# Shaping a minibinder against single-stranded DNA-binding protein

Target, single-stranded DNA-binding protein: MSTIKNHVQLIGNVGQKPIITNLENDKKVARLSLATNENYKNNKGEKQTDTNWHSIVAWGKIEGIIEEFVYQGKKIGIAGKLKTRNYESKGGEKQYVTEIIVNEILLLKGNSNK

Starting minibinder, 67 residues: SLMRLLQIERFMRNYFANFEAELRELEAQGDSAEIRLEIENLRINFEISMRELQDDYDAHMEEFMSQ

The site lies mostly on the target's strands, taking in Gln9 to Ile11, Asn37 to Lys41, Lys75, Gly77 to Ala79 and Glu104 to Leu107, along with loop residues His7, Asn43, Leu108 and Lys109. The binder meets it with two helices.

All structures and binding outcomes here come from computation, and none is a measurement. Each round applies swaps to the binder and compares the result with the running best, initially the starting design. Swaps arrive together, so their individual effects can only be inferred.

## Round 1

What happens when helix 2 takes p.Asn41Tyr and p.Glu52Gln?

Prediction: The variant is less likely to bind, by the model. In the starting design, Asn41 rests on the target's Tyr40 and hydrogen-bonds to its Lys41 backbone, while Glu52 forms a salt bridge with its Lys75. The variant has no reliable placement, so its contacts are unknown.

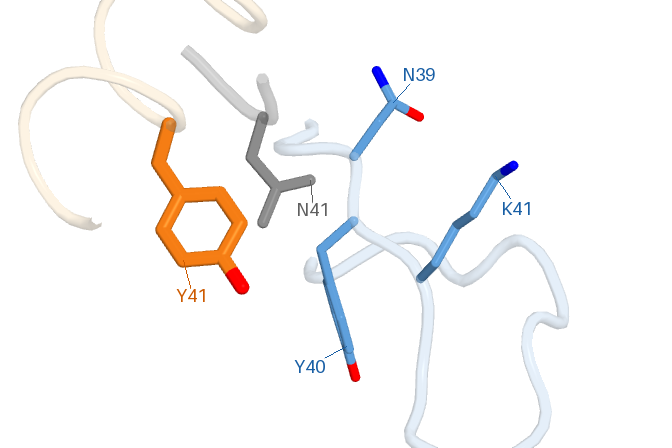
The p.Asn41Tyr swap beside target Asn39, Tyr40 and Lys41, with the old side chain gray, the new one orange and target residues blue. These views use one predicted model apiece and draw its polar contacts as dashes; the description keeps to bonds found in a majority of the models.

## Round 2

How does helix 2 fare with p.Asn41Gln, p.Glu52Leu and p.Leu53Val?

Prediction: By the model, binding becomes less likely. Leu52 still lies against the target's Lys75, without the salt bridge, and Val53 keeps the contact with its Ile11. Gln41 only grazes target Tyr40 and Lys41. Its extra carbon may carry the amide past the backbone it should meet.

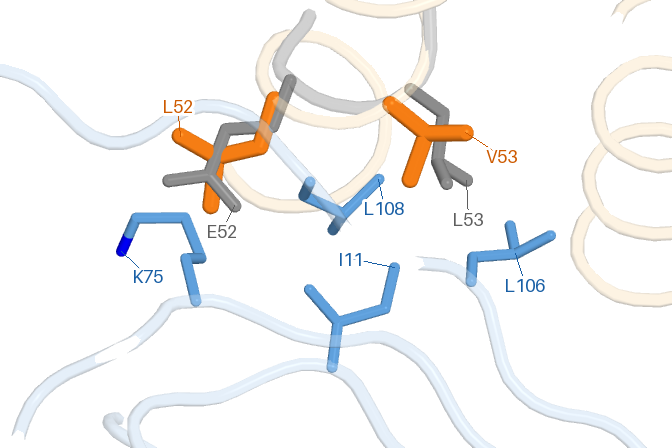
The p.Leu53Val and p.Glu52Leu swaps with target Ile11, Lys75, Leu106 and Leu108.

## Round 3

What comes of p.Gln7Leu in helix 1, with p.Glu40Phe and p.Asn41Val in helix 2?

Prediction: The modelled chance of binding falls sharply, and the docking is uncertain. Gln7 and Asn41 ordinarily hydrogen-bond to the target backbone at Ile105 and Lys41, and Glu40 pairs with that lysine's charge. Hydrophobic side chains can supply none of these interactions.

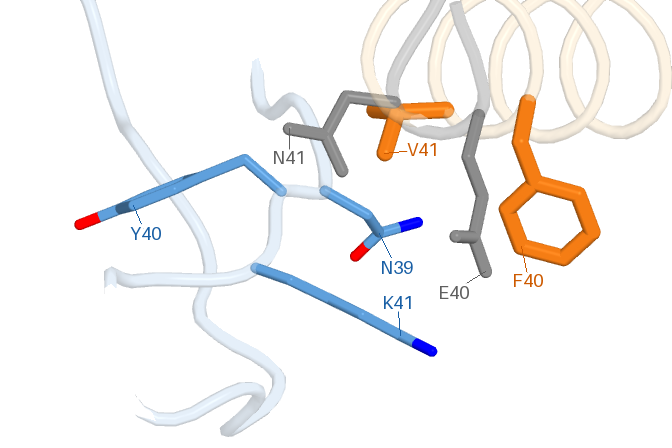
The p.Asn41Val and p.Glu40Phe swaps near target Asn39, Tyr40 and Lys41.

## Round 4

Do p.Asn18Phe in helix 1 and p.Ile48Leu in helix 2 change the outlook?

Prediction: This design is less likely to bind, and the model cannot position it with confidence. Ile48 scarcely reaches the target's Asn39, whereas Asn18 hydrogen-bonds to its Gln9. A phenyl ring cannot make that bond, which makes position 18 the likelier cause.

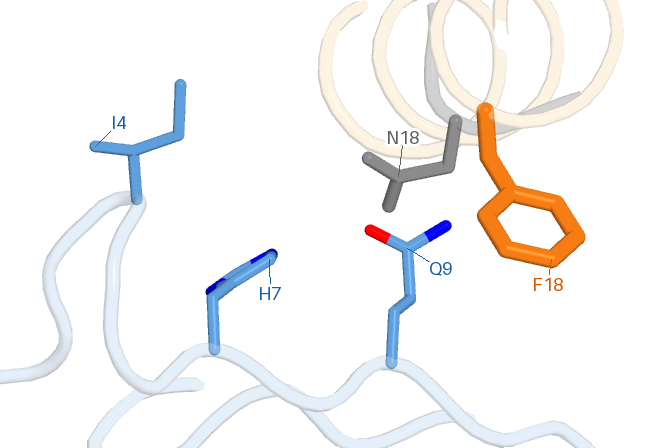
The p.Asn18Phe swap with target Ile4, His7 and Gln9.

## Round 5

What if helix 1 takes p.Phe11Gln and helix 2 takes p.Asn41Phe?

Prediction: Binding is far less likely, by the model, with no dependable pose. The binder's Phe11 packs against target Gln9, Ile11, Gly77 to Ala79, Glu104 and Leu106. Polar glutamine probably covers this largely nonpolar patch poorly, and Asn41's hydrogen-bonding amide is removed too.

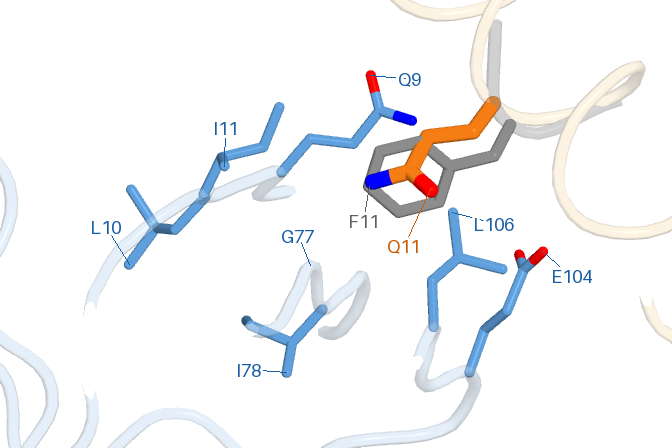
The p.Phe11Gln variant laid onto the earlier design's pose, with target Gln9, Leu10, Ile11, Gly77, Ile78, Glu104 and Leu106.

## Round 6

Where do p.Ile44Met and p.His60Ser, both in helix 2, take the design?

Prediction: The model rates it more likely to bind, and both swaps enter the running best. Ile44 only brushes the target's Asn39, but the longer, flexible Met44 packs against both Asn39 and Tyr40, a plausible source of the gain. Position 60 has no lasting contact either way. The binder's Asp56 also gains a hydrogen bond to the target's Lys109 backbone.

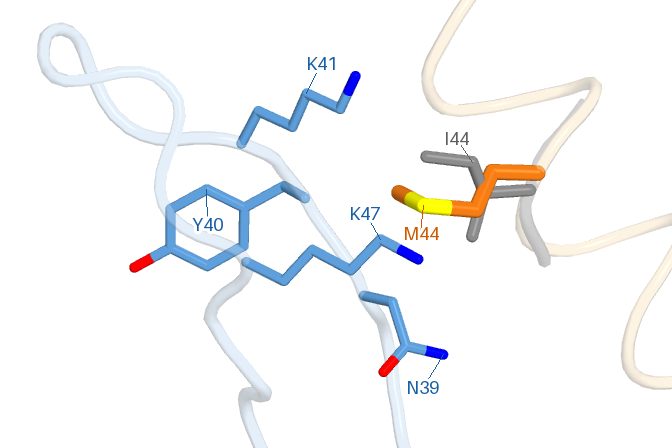
The p.Ile44Met swap among target Asn39, Tyr40, Lys41 and Lys47.

## Round 7

What follows from p.Asn14Ser in helix 1 and p.Asn45His in helix 2?

Prediction: The pair makes binding less likely, by the model. Position 14 stays in faint contact near the target's Gln9. Asn45 hydrogen-bonds to both the backbone and side chain of target Asn39, whereas His45 merely skims its Asn37 and Glu38. The ring apparently cannot reproduce the amide's geometry.

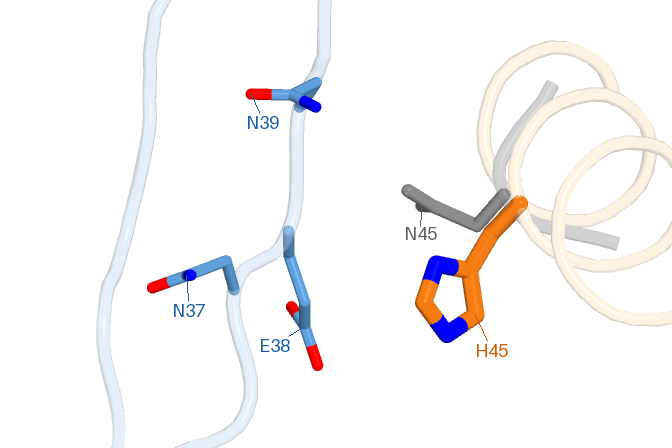
The p.Asn45His swap beside target Asn37, Glu38 and Asn39.

## Round 8

How do p.Ser49Gly and p.Asp56Glu in helix 2 affect the design?

Prediction: The variant is more likely to bind, by the model, and becomes the running best. Gly49, like serine, hardly meets the target's Ile11. Glu56, like aspartate, packs on target Leu108 and hydrogen-bonds to the Lys109 backbone. Glutamate generally suits helices better, but these unchanged contacts do not explain the gain.

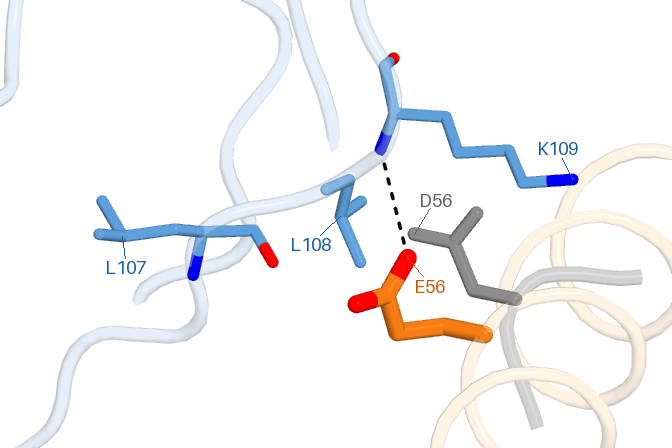
The p.Asp56Glu swap with target Leu107, Leu108 and Lys109.

## Round 9

What is the effect of p.Gln7Val in helix 1 with p.Asn45Ala in helix 2?

Prediction: Modelled binding is less likely. Val7 keeps the packing on target Leu106 but loses the bond to the Ile105 backbone, and Ala45 lets go of target Glu38 and Asn39. The binder's Tyr15 also leaves target Gln9 and Ile11. A new bond from Asn14 to that Gln9 seems too little compensation.

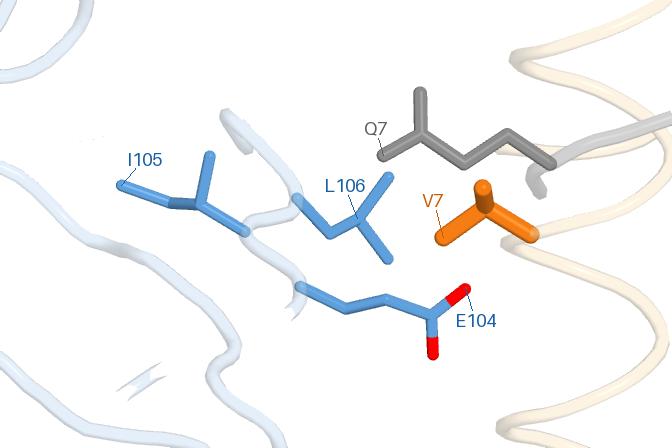
The p.Gln7Val swap next to target Glu104, Ile105 and Leu106.

## Round 10

What happens with p.Phe11Glu in helix 1, plus p.Asn41Asp and p.Glu52Asp in helix 2?

Prediction: By the model, this variant is much less likely to bind, and its placement is unresolved. Glu11 would bring a charge onto the target's Ile11 and Leu106, close to its acidic Glu104. Asp41 lacks asparagine's hydrogen-bond donor, and Asp52 has less reach toward target Lys75. Any of these could contribute.

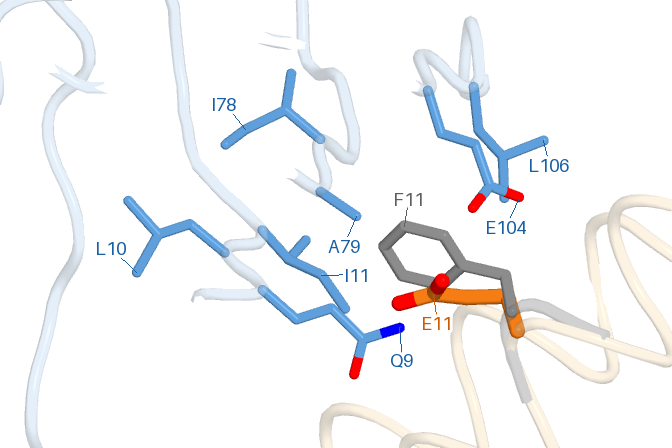
The p.Phe11Glu variant laid onto the earlier design's pose, with target Gln9, Leu10, Ile11, Ile78, Ala79, Glu104 and Leu106.

## Round 11

How does the binder respond to p.Tyr15Leu in helix 1 and p.Asn41Glu in helix 2?

Prediction: It is less likely to bind, by the model. Tyr15 packs on the target's Gln9 and Ile11 and bonds to Gln9 through its backbone, while Leu15 only grazes Gln9. Glu41 stays on target Tyr40 but loses the Lys41 backbone bond.

Helix 1 seems to shift. Gln7 and Phe11 pick up target Glu104, Phe11 leaves target Ile11, and Asn14 replaces Asn18 in bonding to Gln9.

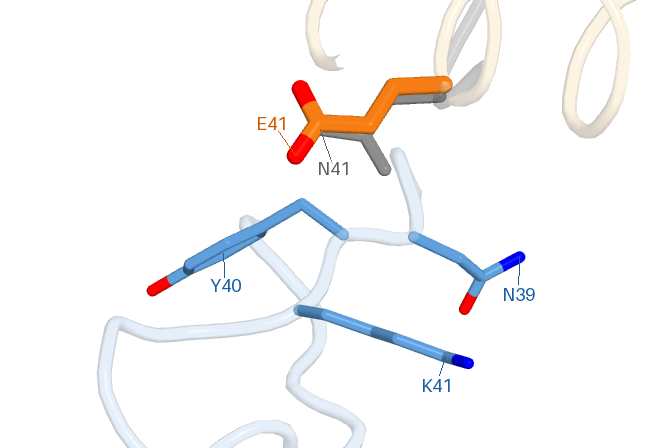
The p.Asn41Glu swap near target Asn39, Tyr40 and Lys41.

## Round 12

What do p.Arg10Val in helix 1 and p.Glu40Asp in helix 2 bring?

Prediction: The model finds binding less likely. Two salt bridges disappear, from Arg10 to target Glu104 and from Glu40 to target Lys41, and neither replacement holds a contact. Valine has no charge, and aspartate keeps the charge but is probably too short.

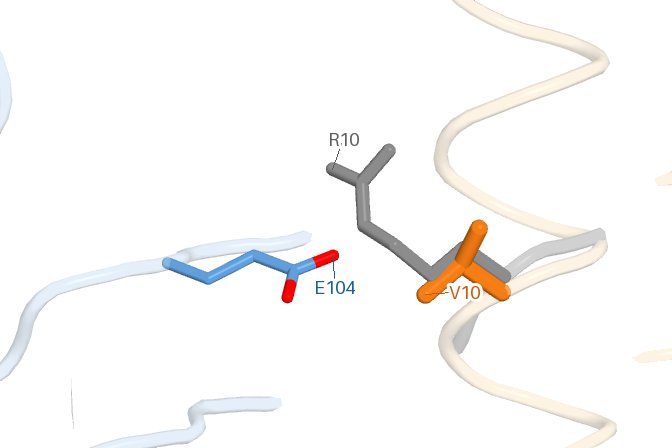
The p.Arg10Val swap with target Glu104.

## Round 13

What results from p.Ile8Val and p.Asn14Arg in helix 1, with p.Glu52Ile in helix 2?

Prediction: Binding is more likely, by the model, and all three swaps join the running best. Arg14 packs along the target's His7 and Gln9, where asparagine hardly reaches. Ile52 trades the salt bridge with target Lys75 for hydrophobic contact with its Ile11, while Val8 eases away from its Leu106.

The binder's Asn18 adds a hydrogen bond to target His7, and Phe11 packs on target Glu104. The added contacts may outweigh those surrendered.

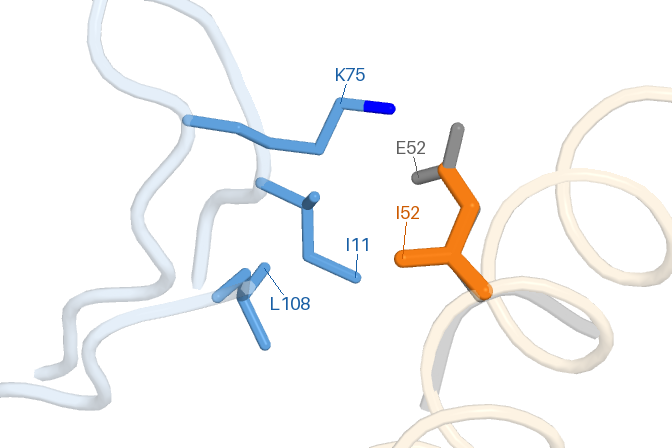
The p.Glu52Ile swap among target Ile11, Lys75 and Leu108.

## Round 14

How does helix 1 fare with p.Arg10Lys and p.Asn18Tyr?

Prediction: The modelled likelihood of binding drops steeply. Lys10 preserves the salt bridge to target Glu104, so suspicion falls on Tyr18, which loses both bonds to target His7 and Gln9. The binder's Tyr15 also releases that Gln9, and Phe11 releases target Ile11. As in round 4, a ring seems a poor substitute for this small amide.

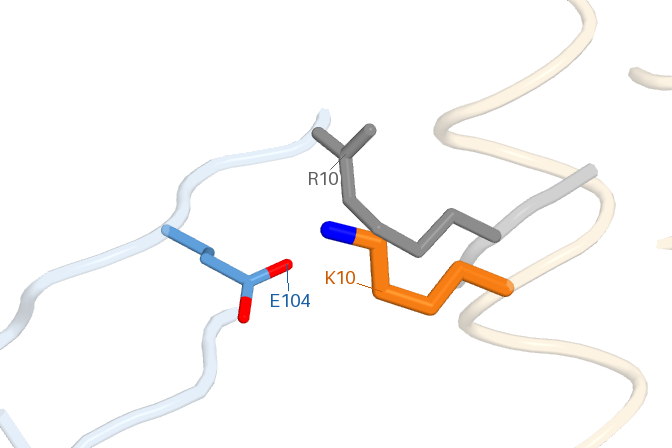
The p.Arg10Lys swap with target Glu104.

## Round 15

What about p.Phe11Asn in helix 1 and p.Leu37Phe in helix 2?

Prediction: This design is far less likely to bind, by the model, and no trustworthy pose emerges. Leu37 packs only on the target's Lys41, while Phe11 spans the patch from its Ile11 to Leu106. Small, polar asparagine probably leaves that patch uncovered, in keeping with rounds 5 and 10.

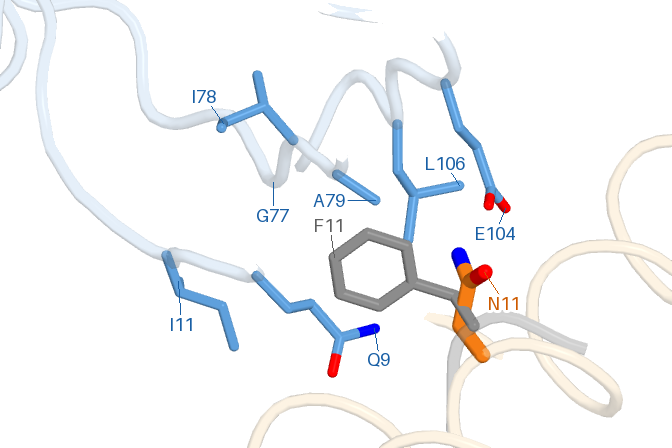
The p.Phe11Asn variant laid onto the earlier design's pose, with target Gln9, Ile11, Gly77, Ile78, Ala79, Glu104 and Leu106.

## Round 16

Where does p.Gln7Asn in helix 1 lead, combined with p.Gly49His and p.Glu56Lys in helix 2?

Prediction: The model makes binding much less likely and cannot settle on a placement. Asn7 may fall short of the target's Ile105 backbone, and His49 may crowd its Ile11. Lys56 reverses the charge of a residue that bonds to the backbone of target Lys109, inviting repulsion.

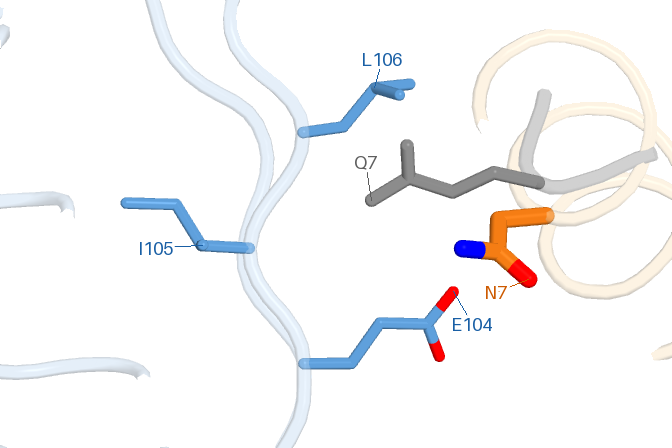
The p.Gln7Asn variant laid onto the earlier design's pose, with target Glu104, Ile105 and Leu106.

## Round 17

What happens when helix 1 takes p.Arg14Leu and helix 2 takes p.Asn45Tyr and p.Ala59Tyr?

Prediction: By the model, the chance of binding is far lower. Leu14 only brushes target His7, Gln9 and Glu104, and the binder's Asn18 loses both hydrogen bonds. Tyr45 packs on target Glu38 in place of bonding to Asn39, while Tyr59 loses alanine's faint touch on target Lys109.

Phe11 also leaves target Ile11, though Leu37 gains target Asn43. The new packing appears not to repay the lost hydrogen bonds.

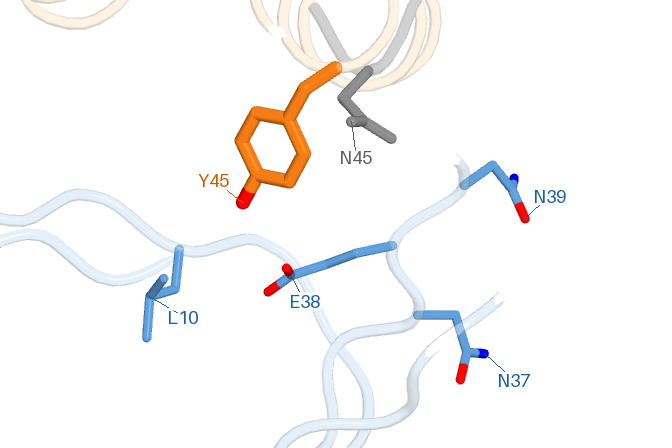
The p.Asn45Tyr swap with target Leu10, Asn37, Glu38 and Asn39.

## Round 18

How do p.Gln7Tyr and p.Val8Ile in helix 1 play out?

Prediction: The variant is less likely to bind, by the model. Ile8 regains packing on the target's Leu106, but Tyr7 gives up both that leucine and the Ile105 backbone bond, and only skims target Glu104. Phe11 loses its contact with Glu104 too. Position 7 is the more plausible cause.

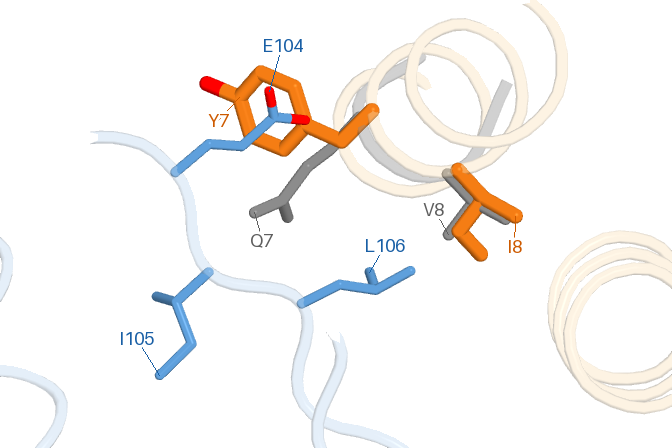
The p.Gln7Tyr and p.Val8Ile swaps beside target Glu104, Ile105 and Leu106.

## What this target wants

The best design overall comes from round 13 and carries p.Ile8Val, p.Asn14Arg, p.Ile44Met, p.Ser49Gly, p.Glu52Ile, p.Asp56Glu and p.His60Ser. By the model, it is far more likely to bind than the starting design, and its interface is predicted with confidence.

Final sequence: SLMRLLQVERFMRRYFANFEAELRELEAQGDSAEIRLEIENLRMNFEIGMRILQDEYDASMEEFMSQ

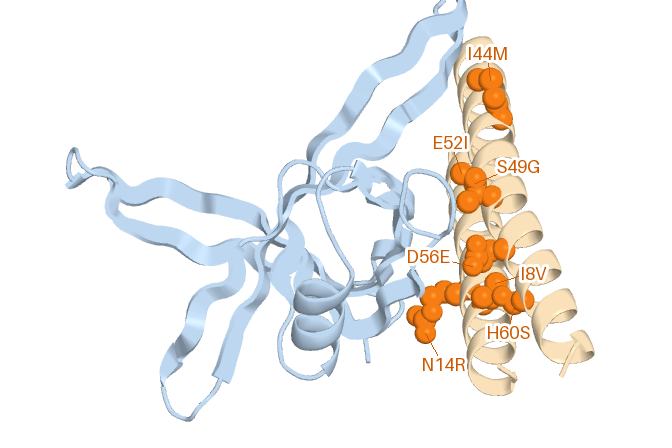
The whole final complex, with the target pale blue, the binder pale orange and side chains that differ from the start as orange spheres.

The predictions favor a hydrophobic center, with the binder's Phe11 across target Ile11, Gly77, Ile78 and Leu106, and with Tyr15, Ile52 and Leu53 also on Ile11. Long side chains appear useful at the edges: Arg14 on target His7 and Gln9, and Met44 on target Asn39 and Tyr40.

Around this center, they favor amides of the original length. Gln7 bonds to target Ile105, Asn18 to His7 and Gln9, Asn41 to Lys41, and Asn45 to Asn39. They also favor a positive charge at position 10 for target Glu104, and glutamates at 40 and 56 for target Lys41 and the Lys109 backbone. The salt bridge to target Lys75 looks dispensable. Arg4 bonds to the target's Leu107 backbone, but is never varied.

The predictions argue against polar or charged residues at binder position 11, against replacing those four amides with rings, hydrophobic groups, acids or amides of another length, and against pairing bulk at 49 with a positive charge at 56. Because no swap is tried alone, each preference remains an inference.